# Designing a minibinder against bacterial cytidine deaminase

Target, bacterial cytidine deaminase: MKDERIEINYKSYDSLAELSDADAELLKKSEEARLNAYAPYSKFHVGAAIRLENGEIILGTNQENAAYPSGMCAERVALYYAGSQFPNSVIESIAVSAPSANALPVPPCGACRQVLLENEQRQIKKIRVLIGQTKGKIIEFDGSESLLPLAFKESFLR

Starting minibinder: SKYDAMSPEEIMFNVGAAAYSGDIIAMELVVEAFLKKFDQFSPEERMFALMRYLEQLENQFAATGDESYIERAVDAIRRFN

Backbone model:
């Protein structure tokens, strides 16, 4: 029997000032987008911003639904819009901003990770993922594979 | 849990936060606090909290195959009635 290890590399930034101008802009837009979220039940407002290689920035916000499933997360709103309106464009990066009482960002749920993976496979290029707020720590993953192995590993190991 | 001291508004916020993060441990703790104050929530808030909890239980069952998550979903439907 051997113990095996999977390493997940990510970057951590102590503030917005440590990001490139492009990444800082994207994170700011994701945070500003939270104002447009439809979250009447929880008031938990999430924003997402996607940058395409063509320079377009696409926003998404979470959409709550009380009566039947599947409020739509901010990330999927943005990703599905990008796929519908710019089907031939490559997605470079996505920034996601959610409220946090702590300095540490909250990563996307498993469903959003799966949609990110699908888009990476479709375009044959990784999507950089920025998670955080304009104040506090920010984390960056290079591609959804860093996020997906944890979720997929859990289901494989059963 | 820490959720027991929270206002109904704070409880709803933490239902949203736990659902977003997929943290089933936090979700179950906040749902217990929700149920202790059940009469203080609107029908819409009750439906939202139940549906988010059921979604998380379904995700956990899909990921683990642990049938206890199905049993918890049945129990939740009964308790939210």
């Amino acid at each position: 029997m051997k113990d095996e290890r999977i390493e997940i590399n990510y970057k951590s930034y102590d503030s917005l000032a440590e990001l490139s101008d492009a990444d800082a802009e994207l994170l700011k837009k994701s945070e500003e987008a939270r104002l447009n979220a439809y979250a009447p039940y929880s008031k938990f407002h999430v924003g997402a911003a996607i940058r395409l290689e063509n320079g377009e920035i696409i926003l998404g916000t979470n959409q709550e639904n009380a009566a039947y499933p599947s409020g739509m997360c901010a990330e999927r709103v943005a990703l599905y819009y990008a796929g519908s309106q710019f089907p031939n464009s490559v997605i470079e990066s996505i920034a996601v901003s959610a409220p946090s009482a702590n300095a540490l960002p909250v990563p996307p749920c498993g469903a959003c990770r799966q949609v990110l993976l699908e888009n990476e496979q479709r375009q044959i290029k990784k999507i950089r993922v920025l998670i955080g707020q304009t104040k506090g720590k920010i984390i960056e993953f290079d591609g959804s594979e860093s996020l997906l192995p944890l979720a997929f590993k859990e289901s494989f190991l059963r | 849990s820490k959720y027991d001291a929270m206002s109904p508004e704070e409880i709803m916020f933490n239902v949203g936060a736990a659902a977003y993060s997929g943290d089933i441990i936090a979700m179950e703790l906040v749902v217990e606090a929700f149920l202790k104050k059940f009469d203080q929530f609107s029908p819409e808030e009750r439906m939202f909290a139940l549906m988010r909890y059921l979604e998380q239980l379904e995700n956990q069952f899909a990921a683990t195959g642990d049938e206890s998550y199905i049993e918890r979903a049945v129990d939740a439907i009964r308790r939210f009635n």

All structures and binding outcomes here were predicted computationally, and none was measured in an experiment.

## Binder helices 1 and 3 at the target's Y41 to V46 loop

Trial 1 made the binder substitutions F13->I + M51->V + G65->E. F13 had rested against target K43, F44 and P99, and M51 against target Y68, while G65 had no stable contact. Predicted affinity was far lower than for the starting design, which remained the baseline. The variant could not be placed reliably, perhaps because shorter, branched side chains covered less surface.

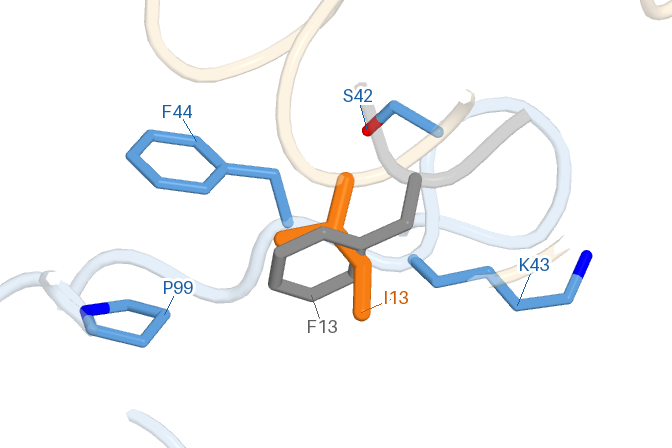
F13->I near target S42, K43, F44 and P99, with the old side chain gray, the new one orange and target residues blue. Only one of the repeated predictions is pictured each time, with dashes for its possible hydrogen bonds; the text counts only contacts that most of the models share.

Trial 2 tried Y20->W + E44->V + T64->E. Binder Y20 had lain among target F44, V46, A98 and V106 and hydrogen-bonded to target E75. Binder E44 had touched target Y41, and T64 had no steady partner. Computed binding was about unchanged, and the baseline stayed. W20 kept the hydrogen bond, reached target V96 and I131 and made a backbone hydrogen bond with target C109, while V44 still met Y41. Lost packing on target A66 may have offset these gains.

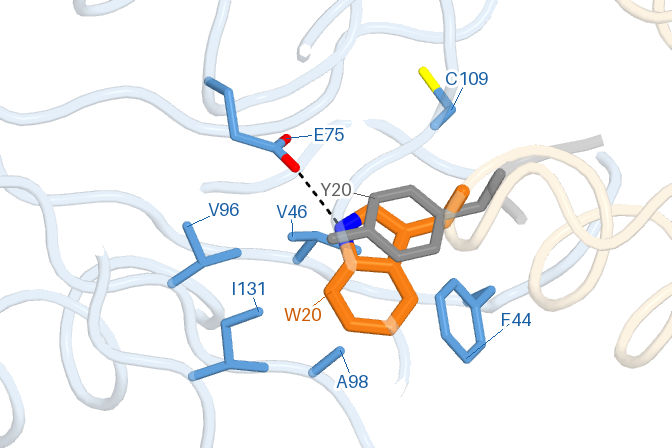
Y20->W among target F44, V46, E75, V96, C109 and I131.

Trial 3, F13->M + Y20->F, changed both binder rings that touched target F44. Predicted affinity decreased, and no dependable pose emerged. Methionine lacks a flat aromatic face and phenylalanine has no hydroxyl to offer target E75, so either could have contributed.

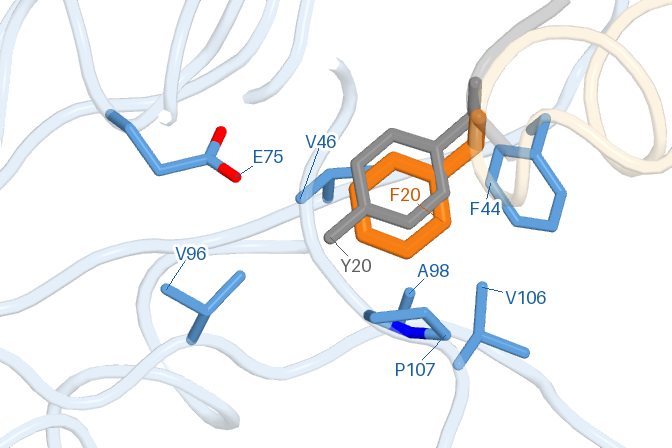
Y20->F among target F44, V46, E75, A98 and V106.

Trial 4 combined A19->F + F48->V + A63->M. Only F48 had made steady contacts, with target Y41, S42, E64 and A66. Computed binding went down sharply. The binding mode was uncertain, but valine was probably too short to span that patch.

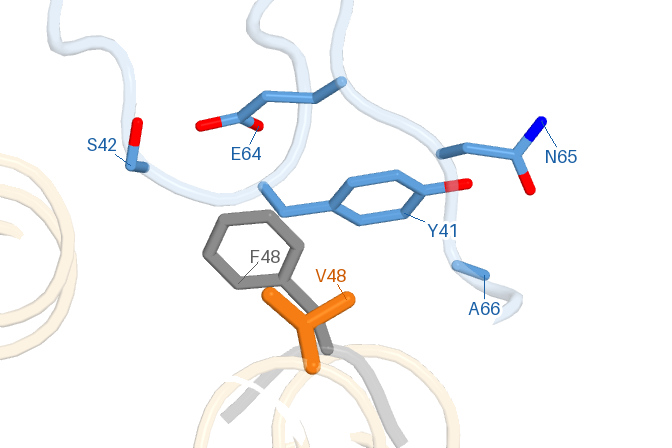
F48->V beside target Y41, S42, E64 and A66.

Trial 5 introduced M12->T + G16->K in helix 1, where M12 had leaned on target Y41 and G16 had grazed target S42 and F44. The pair was expected to reduce affinity greatly. No trustworthy complex resulted, possibly because lysine did not fit where glycine had approached the loop.

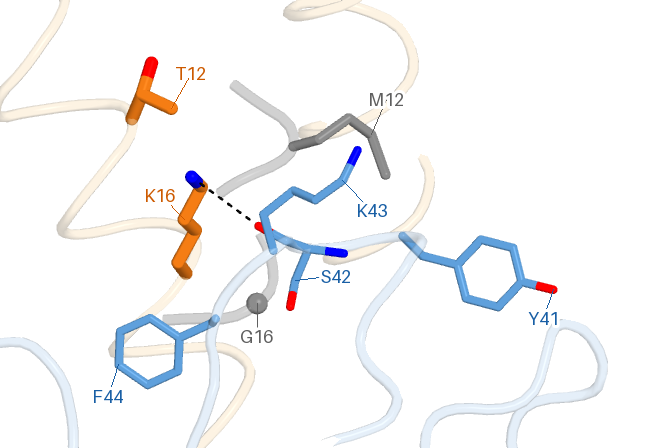
G16->K and M12->T along target Y41, S42, K43 and F44.

Trial 6 made Y20->W + M51->A + A63->N. Y20 had occupied the pocket by target E75, M51 had touched target Y68, and A63 had no regular partner. Predicted affinity increased, and this became the baseline. W20 added target V96 and kept the E75 bond, A51 still met Y68, and N63 brushed target Q114. Tryptophan offers a larger nonpolar surface while retaining a hydrogen-bond donor, but its presence in the neutral trial 2 suggested that the accompanying substitutions also mattered.

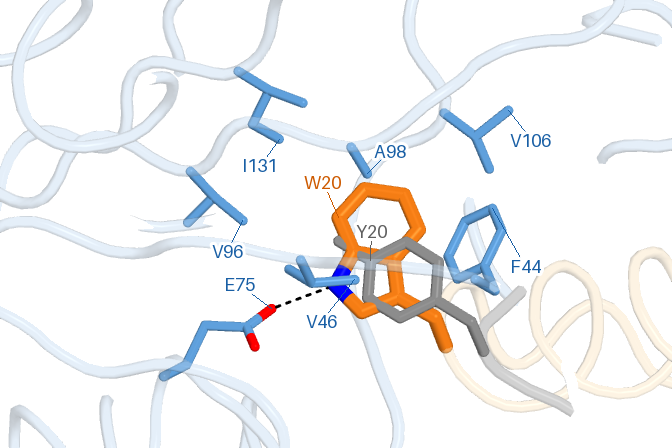
Y20->W among target F44, V46, E75, V96, A98 and V106.

## Binder helix 3 along target A66, Y68 and A111

Trial 7 tested M47->I + F48->I. M47 had contacted target A66, and F48 target Y41, S42 and E64. The variant was expected to be a much weaker binder. Its position was unresolved, and isoleucine plausibly made a poor replacement for the broad ring.

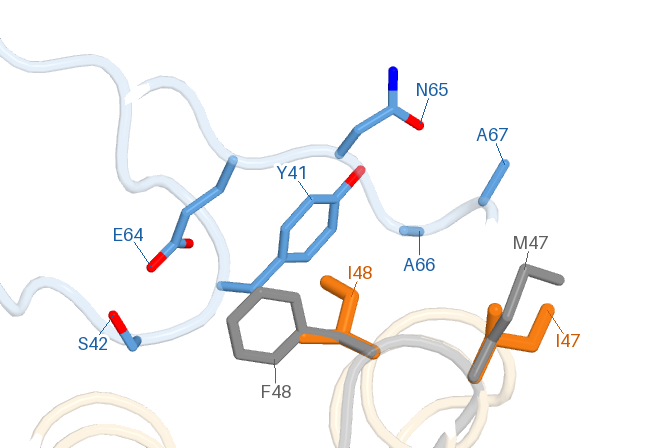
F48->I and M47->I laid onto the earlier design's pose, near target Y41, S42, E64 and A66.

Trial 8 paired M47->R + N59->D. M47 had lain against target A66, while N59 had only skimmed target G110 and A111. Computed binding went up, and both substitutions joined the baseline. R47 maintained the A66 contact, and D59 settled against G110 and hydrogen-bonded to the A111 backbone. A carboxylate is a good acceptor for a backbone NH, which may explain the gain, though D59 was not tested alone.

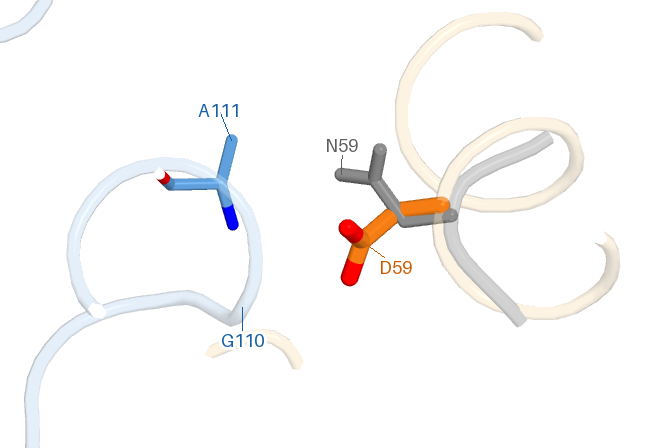
N59->D beside target G110 and A111.

Trial 9 made W20->Y + E58->R. In this baseline, W20 had touched target F44, V46, V96, A98 and I131 and bonded to target E75 and the C109 backbone. Binder E58 had hydrogen-bonded to target Y68. Predicted affinity was much lower. R58 kept its bond, but Y20 lay toward target V106, P107 and P108, losing V96, I131 and both earlier bonds for one to the V106 backbone. Binder D59 also lost its contacts. Poorer filling of the pocket was one likely cause.

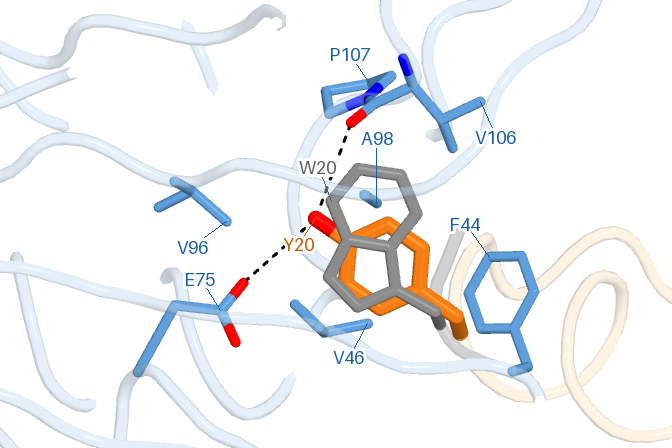
W20->Y among target F44, V46, E75, V96, V106 and P107.

Trial 10 tried R47->N + F48->Y + A51->M, at residues that had touched target A66, the patch around target Y41, and target Y68, respectively. Computed binding went down steeply. Y48 gained a hydrogen bond to target E64, but N47 scarcely reached A66, and binder D59 lost target G110 and A111. Added bulk may have shifted helix 3, costing more than the new bond supplied.

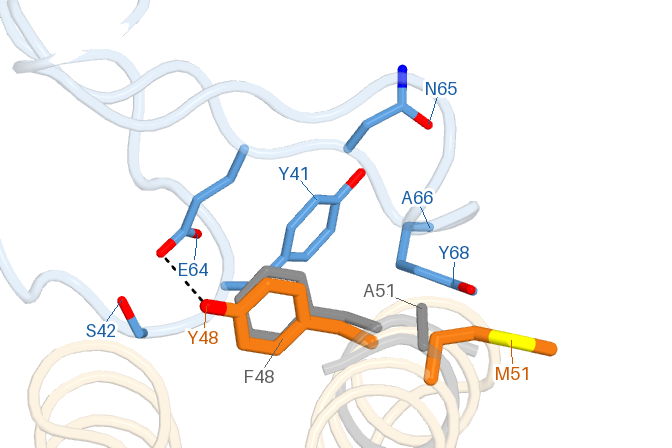
F48->Y and A51->M near target Y41, E64, A66 and Y68.

Trial 11 introduced R52->T + E55->V. R52 had hydrogen-bonded to the backbone of target N65, and E55 had rested on target Y68. Predicted affinity decreased greatly. V55 still touched Y68, but T52 had no lasting contact and binder D59 again disengaged, suggesting that the helix had lost polar support.

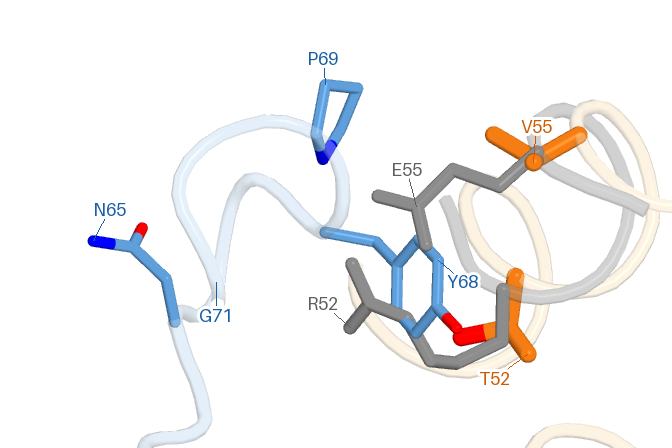
E55->V and R52->T near target N65, Y68, P69 and G71.

Trial 12, R47->K + E55->K, replaced residues lying against target A66 and Y68. These substitutions were expected to reduce affinity severely, and no credible pose was found. The charge reversal at binder position 55 may have been unfavorable near the positive target R76.

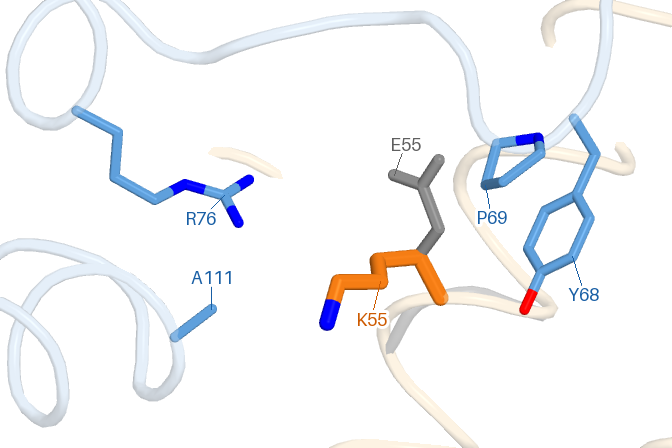
E55->K laid onto the earlier design's pose, near target Y68, P69, R76 and A111.

## In and around the binder's contact face

Trial 13 made F34->H + A49->V, in helices 2 and 3, where neither residue had consistently touched the target. Predicted affinity was higher, and the pair entered the baseline. The new residues made no steady target contact either, so contacts did not explain the gain.

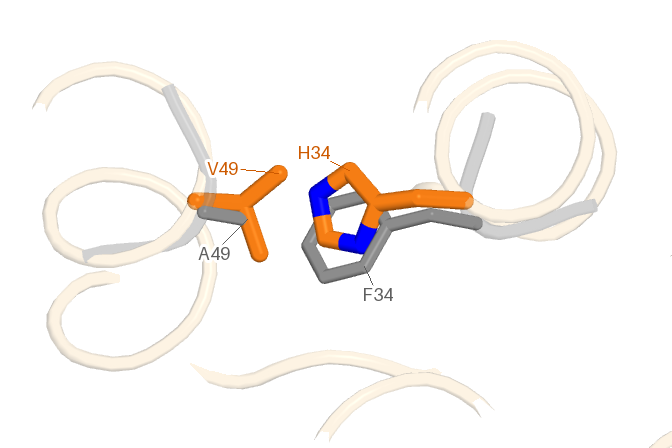
F34->H and A49->V, with no target residue close enough to be drawn.

Trial 14 combined F13->L + F48->V + E55->P. The two rings had covered the target loop carrying Y41 and F44, and E55 had met target Y68. Computed binding went far down, leaving no reliable placement. Both rings were gone and proline tends to disrupt helices, so several causes were plausible.

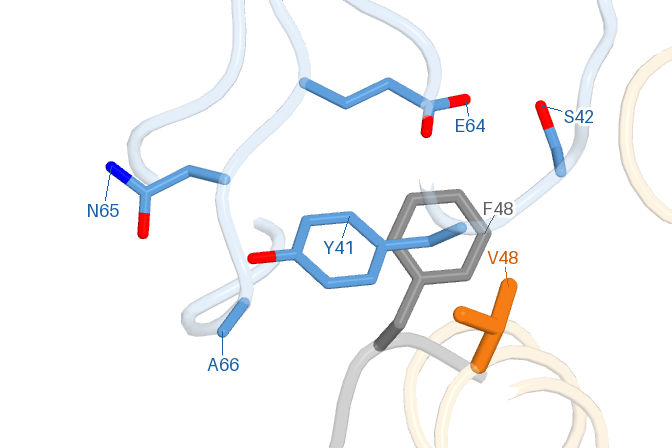
F48->V near target Y41, S42, E64, N65 and A66.

Trial 15 tested A17->R + S21->Y + A51->R. A17 had sat against target F44 and A51 against target Y68, while S21 had lightly touched target V106 through C109. Predicted affinity was far lower. The complex was poorly defined, probably because large side chains crowded spaces suited to small ones.

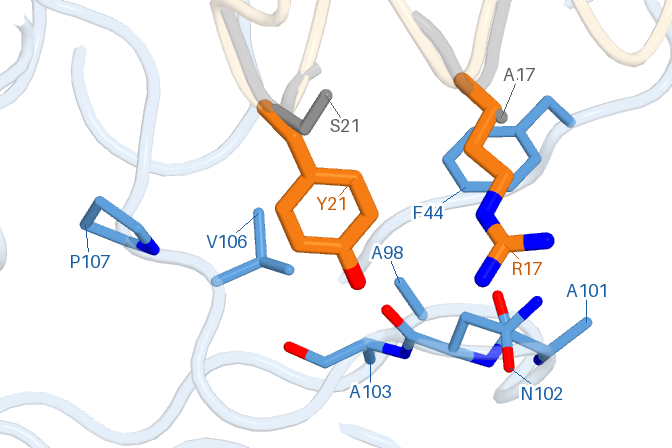
S21->Y and A17->R laid onto the earlier design's pose, near target F44, A98, V106 and P107.

Trial 16 made F13->A + R47->Q + A51->V. F13 had contacted target K43, F44 and P99, R47 had by now only grazed target A66, and A51 had met target Y68. This design was expected to be a far weaker binder and had no settled pose. Removing the ring was a likely cause, although V51 had also appeared in trial 1.

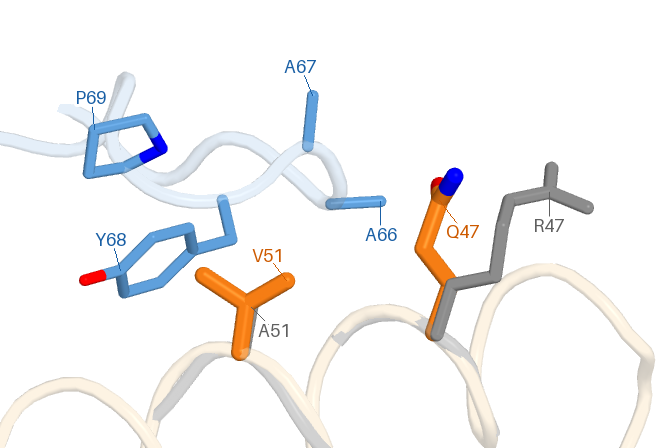
R47->Q and A51->V laid onto the earlier design's pose, along target A66, A67, Y68 and P69.

Trial 17 tried A17->T + S21->R + F48->Y. The small residues had bordered target F44 and the stretch from V106 to C109, and binder F48 had covered target Y41, S42, E64 and A66. Predicted affinity decreased sharply. Without a dependable structure, crowding by the larger side chains remained only a possibility.

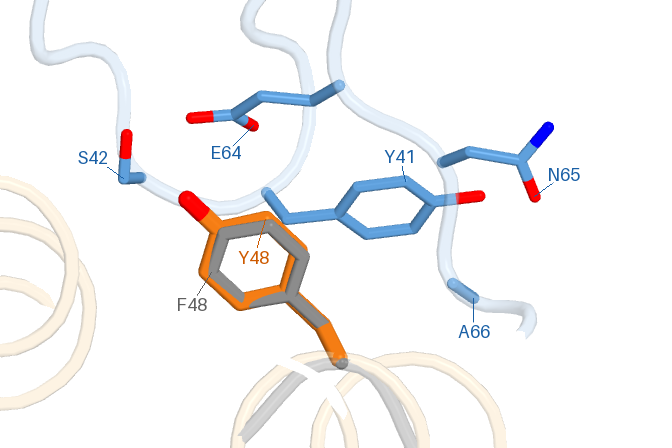
F48->Y laid onto the earlier design's pose, beside target Y41, S42, E64 and A66.

Trial 18 introduced G16->L + E55->Q + N63->H. G16 had skimmed target S42 and F44, E55 had touched target Y68, and N63 had hydrogen-bonded to target Q114. Computed binding went down by a wide margin, and the new contacts could not be assigned. As in trial 5, a side chain at binder position 16 may have obstructed the target loop.

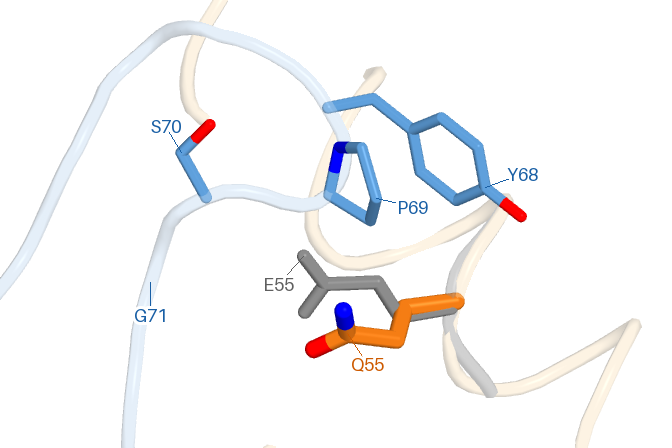
E55->Q laid onto the earlier design's pose, near target Y68, P69, S70 and G71.

Trial 19 paired E44->V + R52->Q. E44 had made only glancing contact with target Y41 and A66, and R52 had bonded to the backbone of target N65. The pair was expected to enhance affinity and was kept. V44 packed against Y41, while Q52 merely brushed N65. Nonpolar contact with the ring may have helped, although V44 had also been part of the neutral trial 2. The N65 bond appeared dispensable, pointing to E55->V as the likelier problem in trial 11.

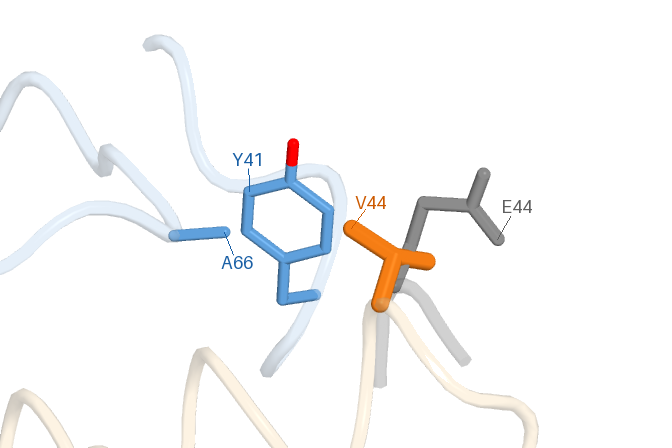
E44->V beside target Y41 and A66.

## The interface as a whole

The best design came from trial 19, with a predicted affinity far higher than at the start. It carried Y20->W + F34->H + E44->V + M47->R + A49->V + M51->A + R52->Q + N59->D + A63->N.

Final minibinder: SKYDAMSPEEIMFNVGAAAWSGDIIAMELVVEAHLKKFDQFSPVERRFVLAQYLEQLEDQFANTGDESYIERAVDAIRRFN

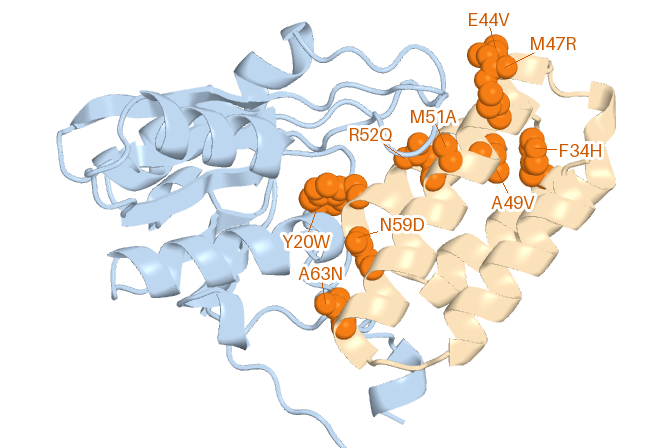
The whole final complex, with the target pale blue, the binder pale orange and side chains that differ from the start as orange spheres.

The predictions favored three aromatic anchors on the binder: F13 against target K43, F44 and P99, F48 against target Y41, S42, E64 and A66, and W20 in the largely nonpolar pocket, hydrogen-bonded to target E75. Around them, they favored nonpolar M12 and V44 on target Y41, and small residues at binder positions 16, 17, 21 and 51.

Along helix 3, the favored design placed R47 on target A66 and surrounded target Y68 with A51, L54, E55 and a hydrogen bond from E58. Binder E55 also formed a salt bridge with target R76, and binder N63 bonded to target Q114. Binder D59 was retained, though its bond to target A111 was not among the final contacts.

The predictions disfavored replacing the anchors, enlarging the small residues or removing the negative charge at binder position 55. Because every trial combined substitutions, these preferences were inferred from recurring patterns.